The target is a MaoC-like dehydratase from Bacilli.

Target sequence: MTGLKDLQVGESLEEITLPPVSRLDLIKYAGASGDYNPIHTIDEEAEKAGLPGIIAHGMWTMGNLAKLFTPYFEEGFIQDYSIRFKGMVFLNDVITLHAVLDEQGEEELNFSVRAANQDGRDVIKGSVVFCKRFITAAT

Starting minibinder sequence: MSVSLKSIPIGNIPVLISYESGAAMIFVNNLDEKVFEELLEIVEKLKDKKIIQIFVDLSKLTDEQVKKIKEKAKNVILFGYGKHSSDDDILIN

Co-folded model of the target and the binder:
């Protein structure tokens, strides 16, 4: 629980539960990303698109998912980060982030990652390859 | 869809890039004045990306440093695990 060196295959990183998705979160992300598709911020436009409400940008969720690894930046770096979007994230959803160590190689840790909503439904699934040595060692 | 990013070393800072999505993710470790200057150079090089997500301990950034980052690129999101003096995890331009 203190570092990646103590983690064994089948064990999980400390999970993270995000605050309920707020409209302000989505507005801030739209502004910062420059992705102004109105289904992310305007209720009527989401309704016209056949959605039950506004949805987060997929990259907002992907960005938050990477926070699982920020405690370990002193121990290495993310070498590969791959995900599939499995479902929409709606206003007021409570998203929990998970990572499980699947494989441990010589220098690499292979994680399965996912984000799930309050109903236990996955909205993202993917993988992270975490390299246990600092990137600068390759100079 | 799917998004796949691979790490490319730029100086001492890991940078993940996906050309198909136009996304970049920058992971800042042990922020100090030298690392901050390297970060600014990276942000300048990546300013044409659709989005730049920077993962950093926000408690170690001053308001002036945040302003300098925003001046380098328009599409920067700061994702952090500490609190900035004035705002939440996400800072926008």
């Amino acid at each position: 629980m203190t570092g990646l060196k103590d983690l064994q295959v089948g064990e999980s990183l400390e999970e993270i539960t995000l605050p309920p998705v707020s409209r302000l979160d989505l507005i801030k992300y739209a502004g910062a990303s420059g992705d102004y598709n109105p289904i992310h911020t305007i209720d009527e436009e989401a309704e016209k698109a056949g959605l039950p409400g506004i949805i987060a940008h997929g990259m907002w969720t992907m960005g938050n998912l990477a926070k699982l690894f920020t405690p370990y930046f002193e121990e290495g770096f993310i070498q590969d980060y791959s995900i599939r979007f499995k479902g929409m994230v709606f206003l007021n959803d409570v998203i929990t982030l998970h990572a499980v160590l699947d494989e441990q190689g010589e220098e690499e840790l292979n994680f399965s990652v996912r984000a799930a909503n309050q109903d236990g439904r996955d909205v993202i699934k993917g993988s992270v390859v975490f390299c246990k040595r600092f990137i600068t060692a390759a100079t | 869809m799917s998004v796949s990013l691979k790490s490319i070393p730029i100086g001492n800072i890991p940078v993940l890039i996906s050309y198909e999505s136009g996304a970049a993710m920058i992971f800042v470790n042990n922020l100090d004045e030298k690392v901050f200057e390297e970060l600014l150079e990276i942000v300048e090089k990546l300013k044409d990306k659709k989005i730049i997500q920077i993962f950093v301990d926000l408690s170690k950034l001053t308001d002036e440093q945040v302003k300098k980052i925003k001046e380098k690129a328009k599409n920067v999101i700061l994702f952090g695990y500490g609190k900035h003096s004035s705002d939440d995890d996400i800072l926008i331009n």

All structures and binding effects described here are computed predictions, not measurements.

## Candidate 1: P14M

The binder loop mutation P14M is predicted to weaken binding, so the starting design remains the reference, the best design so far. Methionine rests against target F77 and I135, just as proline does. Elsewhere, some contacts form and others break, including a hydrogen bond from binder Q53 to the backbone of target M59. The longer side chain finds no new partner, and may cost the loop proline's rigidity.

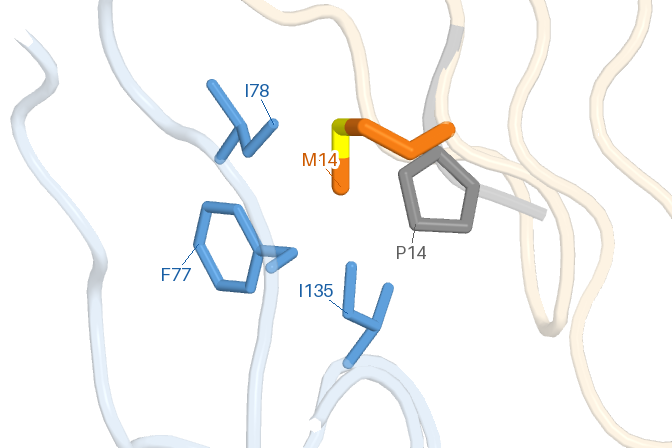
P14M near target F77, I78 and I135, with the old side chain gray, the new one orange and target residues blue. The close-ups each come from a single predicted structure, whose polar contacts are dashed; only those that persist from model to model count as bonds in the text.

## Candidate 2: Q53W

Q53W, in the binder's fourth strand, leaves predicted binding about the same and is not kept. Glutamine hydrogen-bonds to target Y29 and the backbone of M59. Tryptophan gives up those bonds and lies against target Y29, M59, W60 and G63. This looks like an even trade of polar bonding for buried surface.

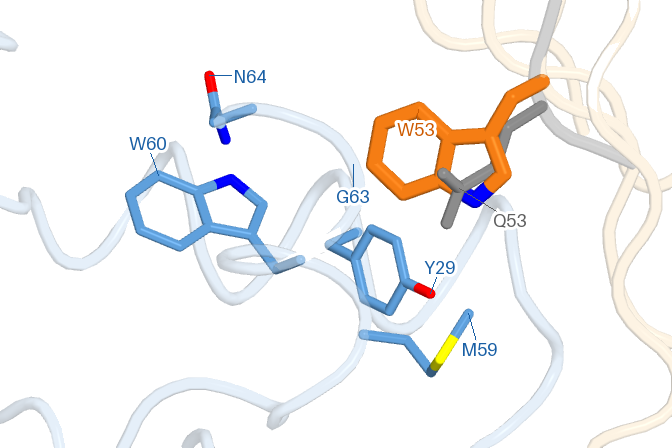
Q53W among target Y29, M59, W60, G63 and N64.

## Candidate 3: S7G and I77V

Together, S7G in the first strand and I77V in the fifth are predicted to strengthen binding, and this candidate becomes the reference. Glycine loses serine's packing against target Q79 but retains the backbone hydrogen bond to it. Valine, one carbon smaller than isoleucine, still meets target Y29 and A32. These contacts do not explain the gain, and neither mutation can be credited alone.

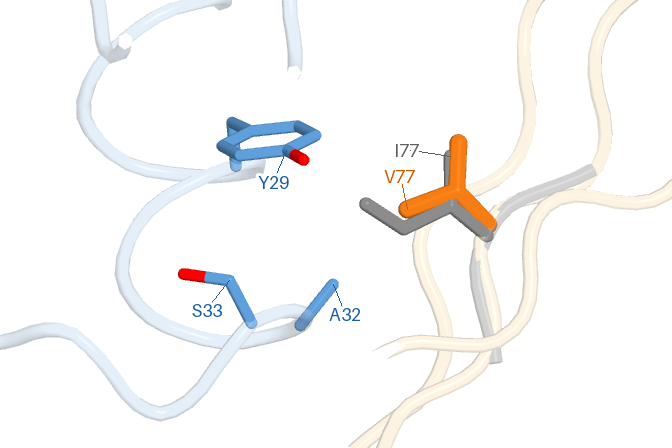
I77V beside target Y29, A32 and S33.

## Candidate 4: F55L and Y81K

Pairing F55L in the fourth strand with Y81K in a binder loop is predicted to weaken binding, and neither is kept. Phenylalanine covers G63 and A66 on a target helix, whereas leucine shifts to A66, K67 and T70. Binder Y81 touches target T70, but lysine finds no lasting partner. A flat ring suits the shallow surface over a glycine, though either lost aromatic could be responsible.

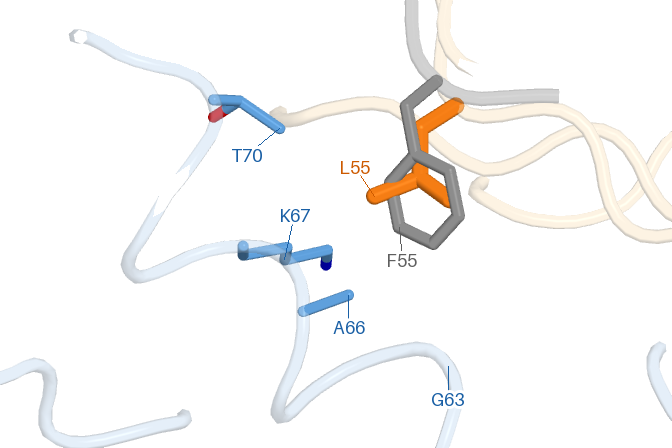
F55L against target G63, A66, K67 and T70.

## Candidate 5: L16D and D87L

L16D in the second strand and D87L in a loop are predicted to weaken binding sharply, so the reference stands. Binder L16 makes a hydrophobic contact with target I78 that aspartate does not maintain, and binder F79 also parts from target K67. Position 87 has no stable contact before or after. Suspicion therefore falls on L16D, which brings a charge to a nonpolar patch.

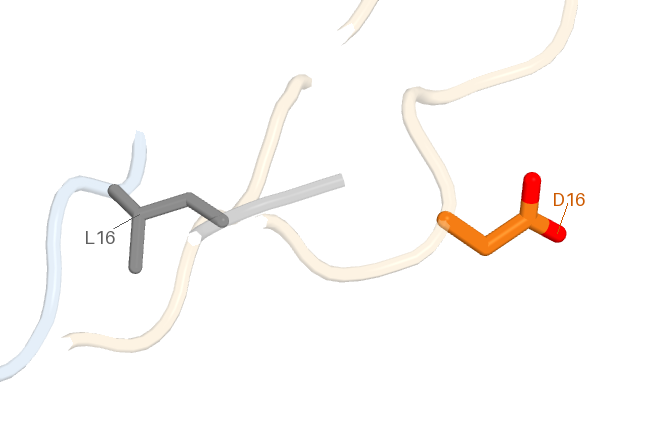
L16D, with the old binder laid onto the new pose and no target residue close enough to draw.

## Candidate 6: L16F and I51W

With L16F and the fourth-strand mutation I51W, binding is predicted to weaken, and both are dropped. Phenylalanine keeps target I78 and adds Q79. Tryptophan keeps target S33, reaches D35 and M59, and hydrogen-bonds to Y29. However, binder S2, F55 and F79 lose their respective contacts with target R84, G63 and K67. The added bulk may buy local contacts at the expense of the wider fit.

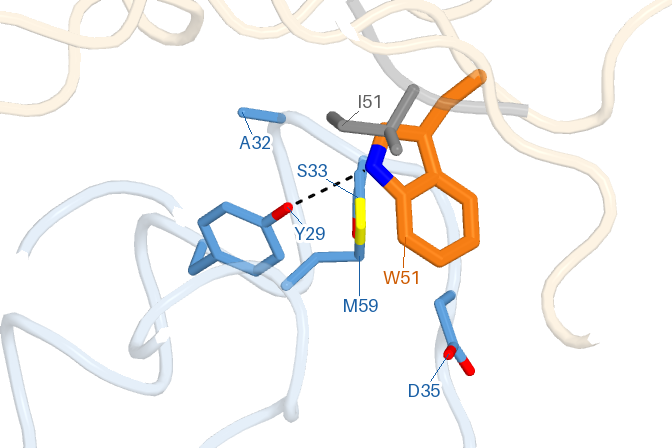
I51W near target Y29, A32, S33, D35 and M59.

## Candidate 7: D89A

The loop mutation D89A is predicted to strengthen binding and joins S7G and I77V in the new reference. Although binder D89 forms a salt bridge with target K67 in the starting design, it has no persistent contact by this stage, and neither does alanine. The gains appear elsewhere: binder N30 hydrogen-bonds to target E74, binder V76 makes a backbone hydrogen bond with target A32, and binder Y81 reaches target F73. The benefit seems indirect, perhaps because the binder settles differently without that charge.

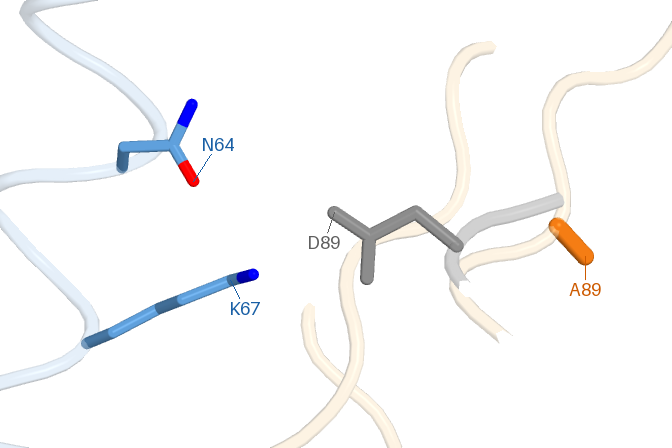
D89A with target N64 and K67.

## Candidate 8: N29L

Predicted binding is essentially unchanged by the loop mutation N29L, which is not carried forward. Asparagine touches target F73 and hydrogen-bonds to its backbone. Leucine cannot make that bond but leans on both F73 and E74, while binder N30 loses its bond to target E74. Extra packing plausibly offsets the polar losses.

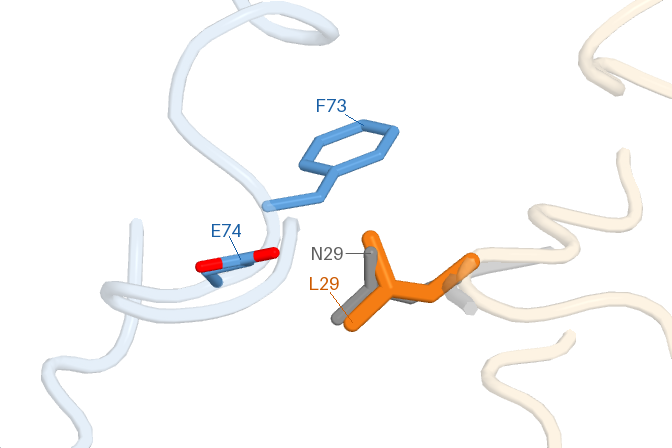
N29L beside target F73 and E74.

## Candidate 9: L5K and D88Y

Combining L5K in the first strand with D88Y in a loop is predicted to weaken binding greatly, and the reference holds. Binder L5 nestles against target M62 and Y81 and shares a backbone hydrogen bond with the latter; lysine only grazes target Q79, D80 and Y81. Tyrosine at 88 forfeits aspartate's salt bridge to target K67 and gains nothing steady. Either loss could account for the decline.

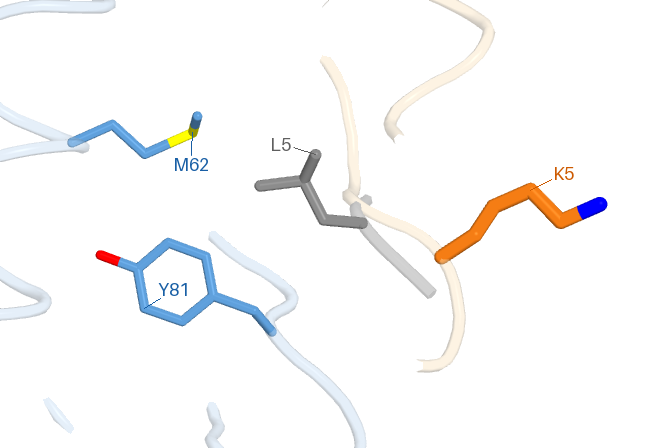
L5K next to target M62 and Y81.

## Candidate 10: M25D and G82E

M25D in the third strand, made with G82E in a loop, is predicted to weaken binding severely, so both are discarded. Methionine lies against target M62 and Y81, while aspartate hardly reaches the latter. Binder G82 hydrogen-bonds through its backbone to target T70, whereas glutamate merely brushes target K67. A carboxylate is a poor match for the hydrophobic patch, and the loop may also need glycine's flexibility.

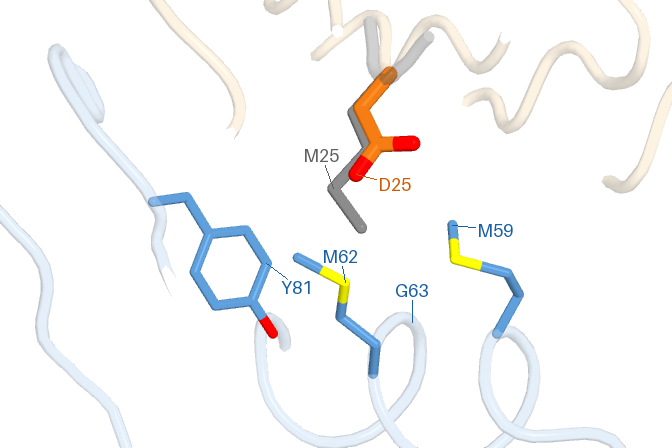
M25D near target M59, M62, G63 and Y81.

## Candidate 11: F79W

On its own, the fifth-strand mutation F79W is predicted to weaken binding substantially and is not adopted. Phenylalanine sits over target G63 and K67; tryptophan keeps both and adds Y29, W60 and N64. Meanwhile, binder L16, M25 and N30 lose their respective contacts with target Q79, M62 and E74. The larger ring may act as a wedge, touching more itself while displacing other parts of the binder.

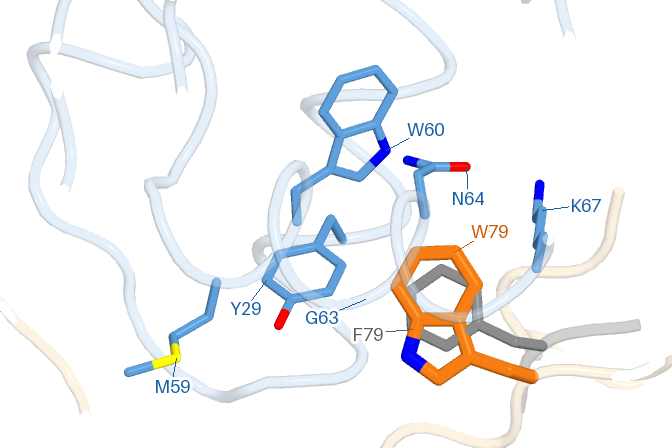
F79W among target Y29, M59, W60, G63, N64 and K67.

## Candidate 12: V77I and A89K

Restoring isoleucine with V77I while adding A89K is predicted to weaken binding markedly, so V77 and A89 stay. Isoleucine meets the same target residues as valine, Y29, A32 and S33, and lysine just skims target K28. Binder Q53, V76 and G82 lose their respective hydrogen bonds to target M59, A32 and T70. Crowding at 77 or repulsion between the lysines could be the cause; this pair cannot separate them.

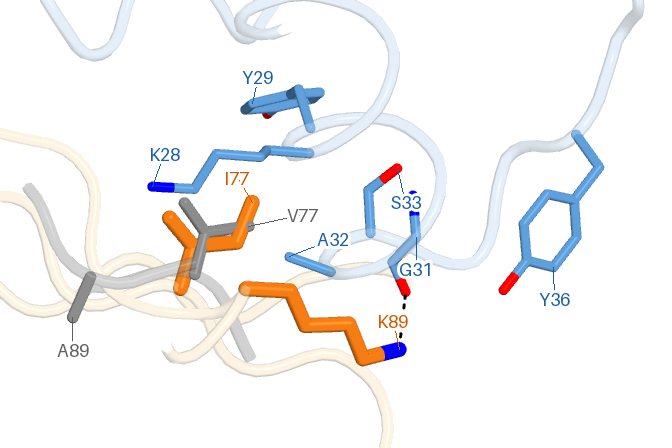
V77I and A89K with target K28, Y29, G31, A32, S33 and Y36.

## Candidate 13: Y81M

The binder mutation Y81M makes little difference to predicted binding, and the reference keeps its tyrosine. Methionine contacts the same target residues, T70 and F73, with no changes elsewhere. This suggests that the position needs nonpolar surface of sufficient reach more than a ring or hydroxyl.

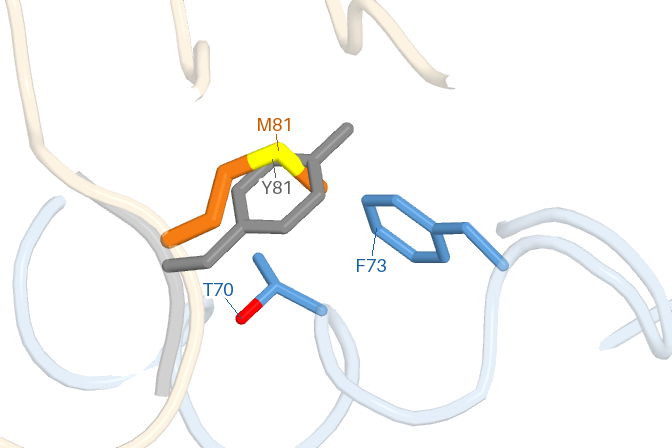
Y81M against target T70 and F73.

## Candidate 14: V3Y

In the first strand, V3Y is predicted to weaken binding by a wide margin and is set aside. Tyrosine retains valine's contacts with target M59, M62, I83 and F85, including the backbone hydrogen bond to I83, so local contacts do not explain the result. Farther away, binder L16, N30 and N75 lose target Q79, E74 and S33, respectively, as other contacts form. Accommodating the ring may shift the whole binder.

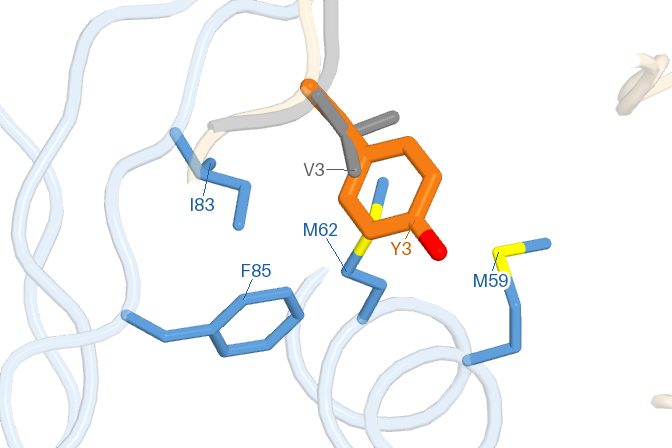
V3Y among target M59, M62, I83 and F85.

## Candidate 15: L5I

L5I is predicted to weaken binding greatly, and leucine stays. Isoleucine preserves the packing with target M62 and Y81 and the backbone hydrogen bond. Yet binder V3 and Q53 lose their contacts with target M59, and binder L16 leaves target Q79. Isoleucine branches closer to the backbone, which may alter how the strand seats despite the identical size.

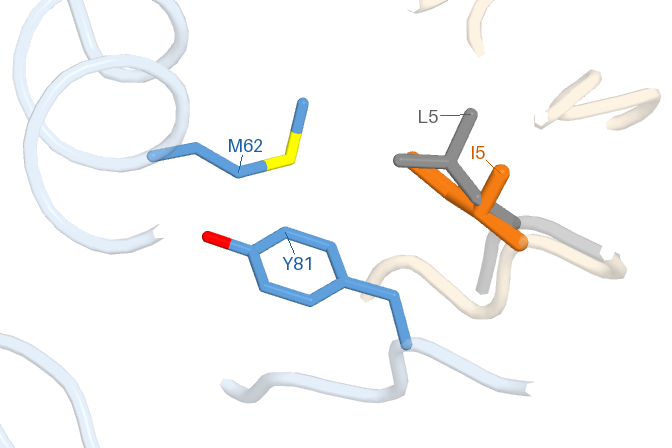
L5I beside target M62 and Y81.

## Candidate 16: L5W

At the same position, L5W is predicted to weaken binding sharply and is not retained. Tryptophan keeps leucine's contacts and extends to target M59, but neighbouring binder V3 loses its packing against target M59, M62 and I83. Residues two apart on a strand point the same way, so the ring probably competes with valine for space.

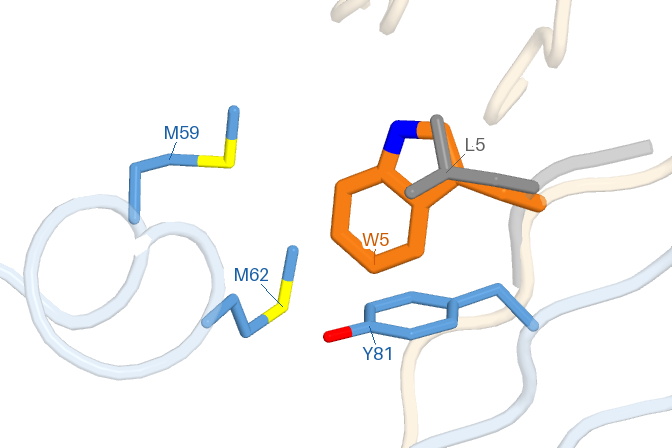
L5W near target M59, M62 and Y81.

## Candidate 17: Y81Q and D88T

The binder loop mutations Y81Q and D88T are together predicted to weaken binding, leaving the reference unchanged. Glutamine holds on to target T70 but loses F73, which both tyrosine and methionine reach. Threonine cannot form aspartate's salt bridge with target K67 and makes only glancing contact with target W60. Both losses may contribute.

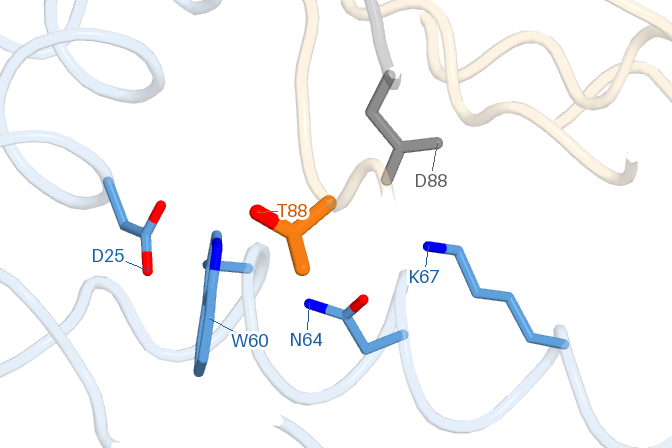
D88T with target D25, W60, N64 and K67, the old binder laid onto the new pose.

## The resulting design

The best design overall is candidate 7, carrying S7G, I77V and D89A. It is predicted to bind much more strongly than the starting design, and its interface is modelled with confidence.

Final sequence: MSVSLKGIPIGNIPVLISYESGAAMIFVNNLDEKVFEELLEIVEKLKDKKIIQIFVDLSKLTDEQVKKIKEKAKNVVLFGYGKHSSDDAILIN

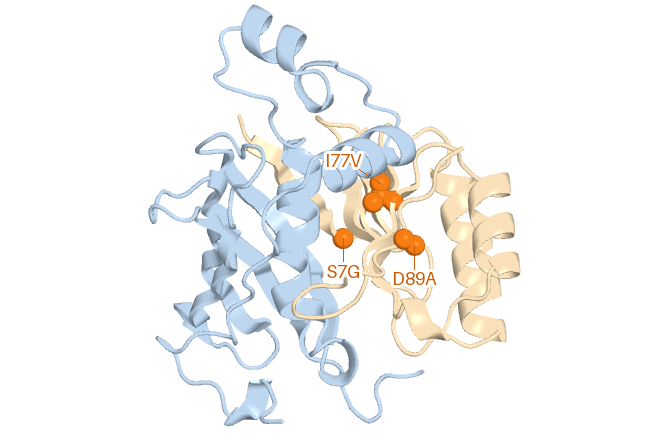
The final complex, with the target pale blue, the binder pale orange and side chains that differ from the start as orange spheres.

The predictions favor a binder whose first strand pairs with the target's, through backbone hydrogen bonds from binder positions 1, 3, 5 and 7 to target F85, I83, Y81 and Q79. Beside this pairing, the patch around target M62 and Y81 calls for closely fitted hydrophobic side chains: valine at binder position 3, leucine at 5 and, judging from paired mutations, methionine at 25, with leucine at 16 against target I78.

Over the target's helices, the favored binder residues are phenylalanine at 79 and probably 55, compact valine at 77, and tyrosine or methionine at 81. In the loop that follows, the models favor alanine over aspartate at 89, and appear to favor keeping binder G82 for target T70 and binder D88 for target K67. Binder positions 29 and 53 tolerate trading hydrogen bonds for packing.

The predictions argue against charges at binder positions 5, 16 and 25, although each was tried with a second mutation. They also argue against isoleucine at 5 and larger aromatics at 3, 5 and 79, which keep or add local contacts while disturbing the rest of the interface.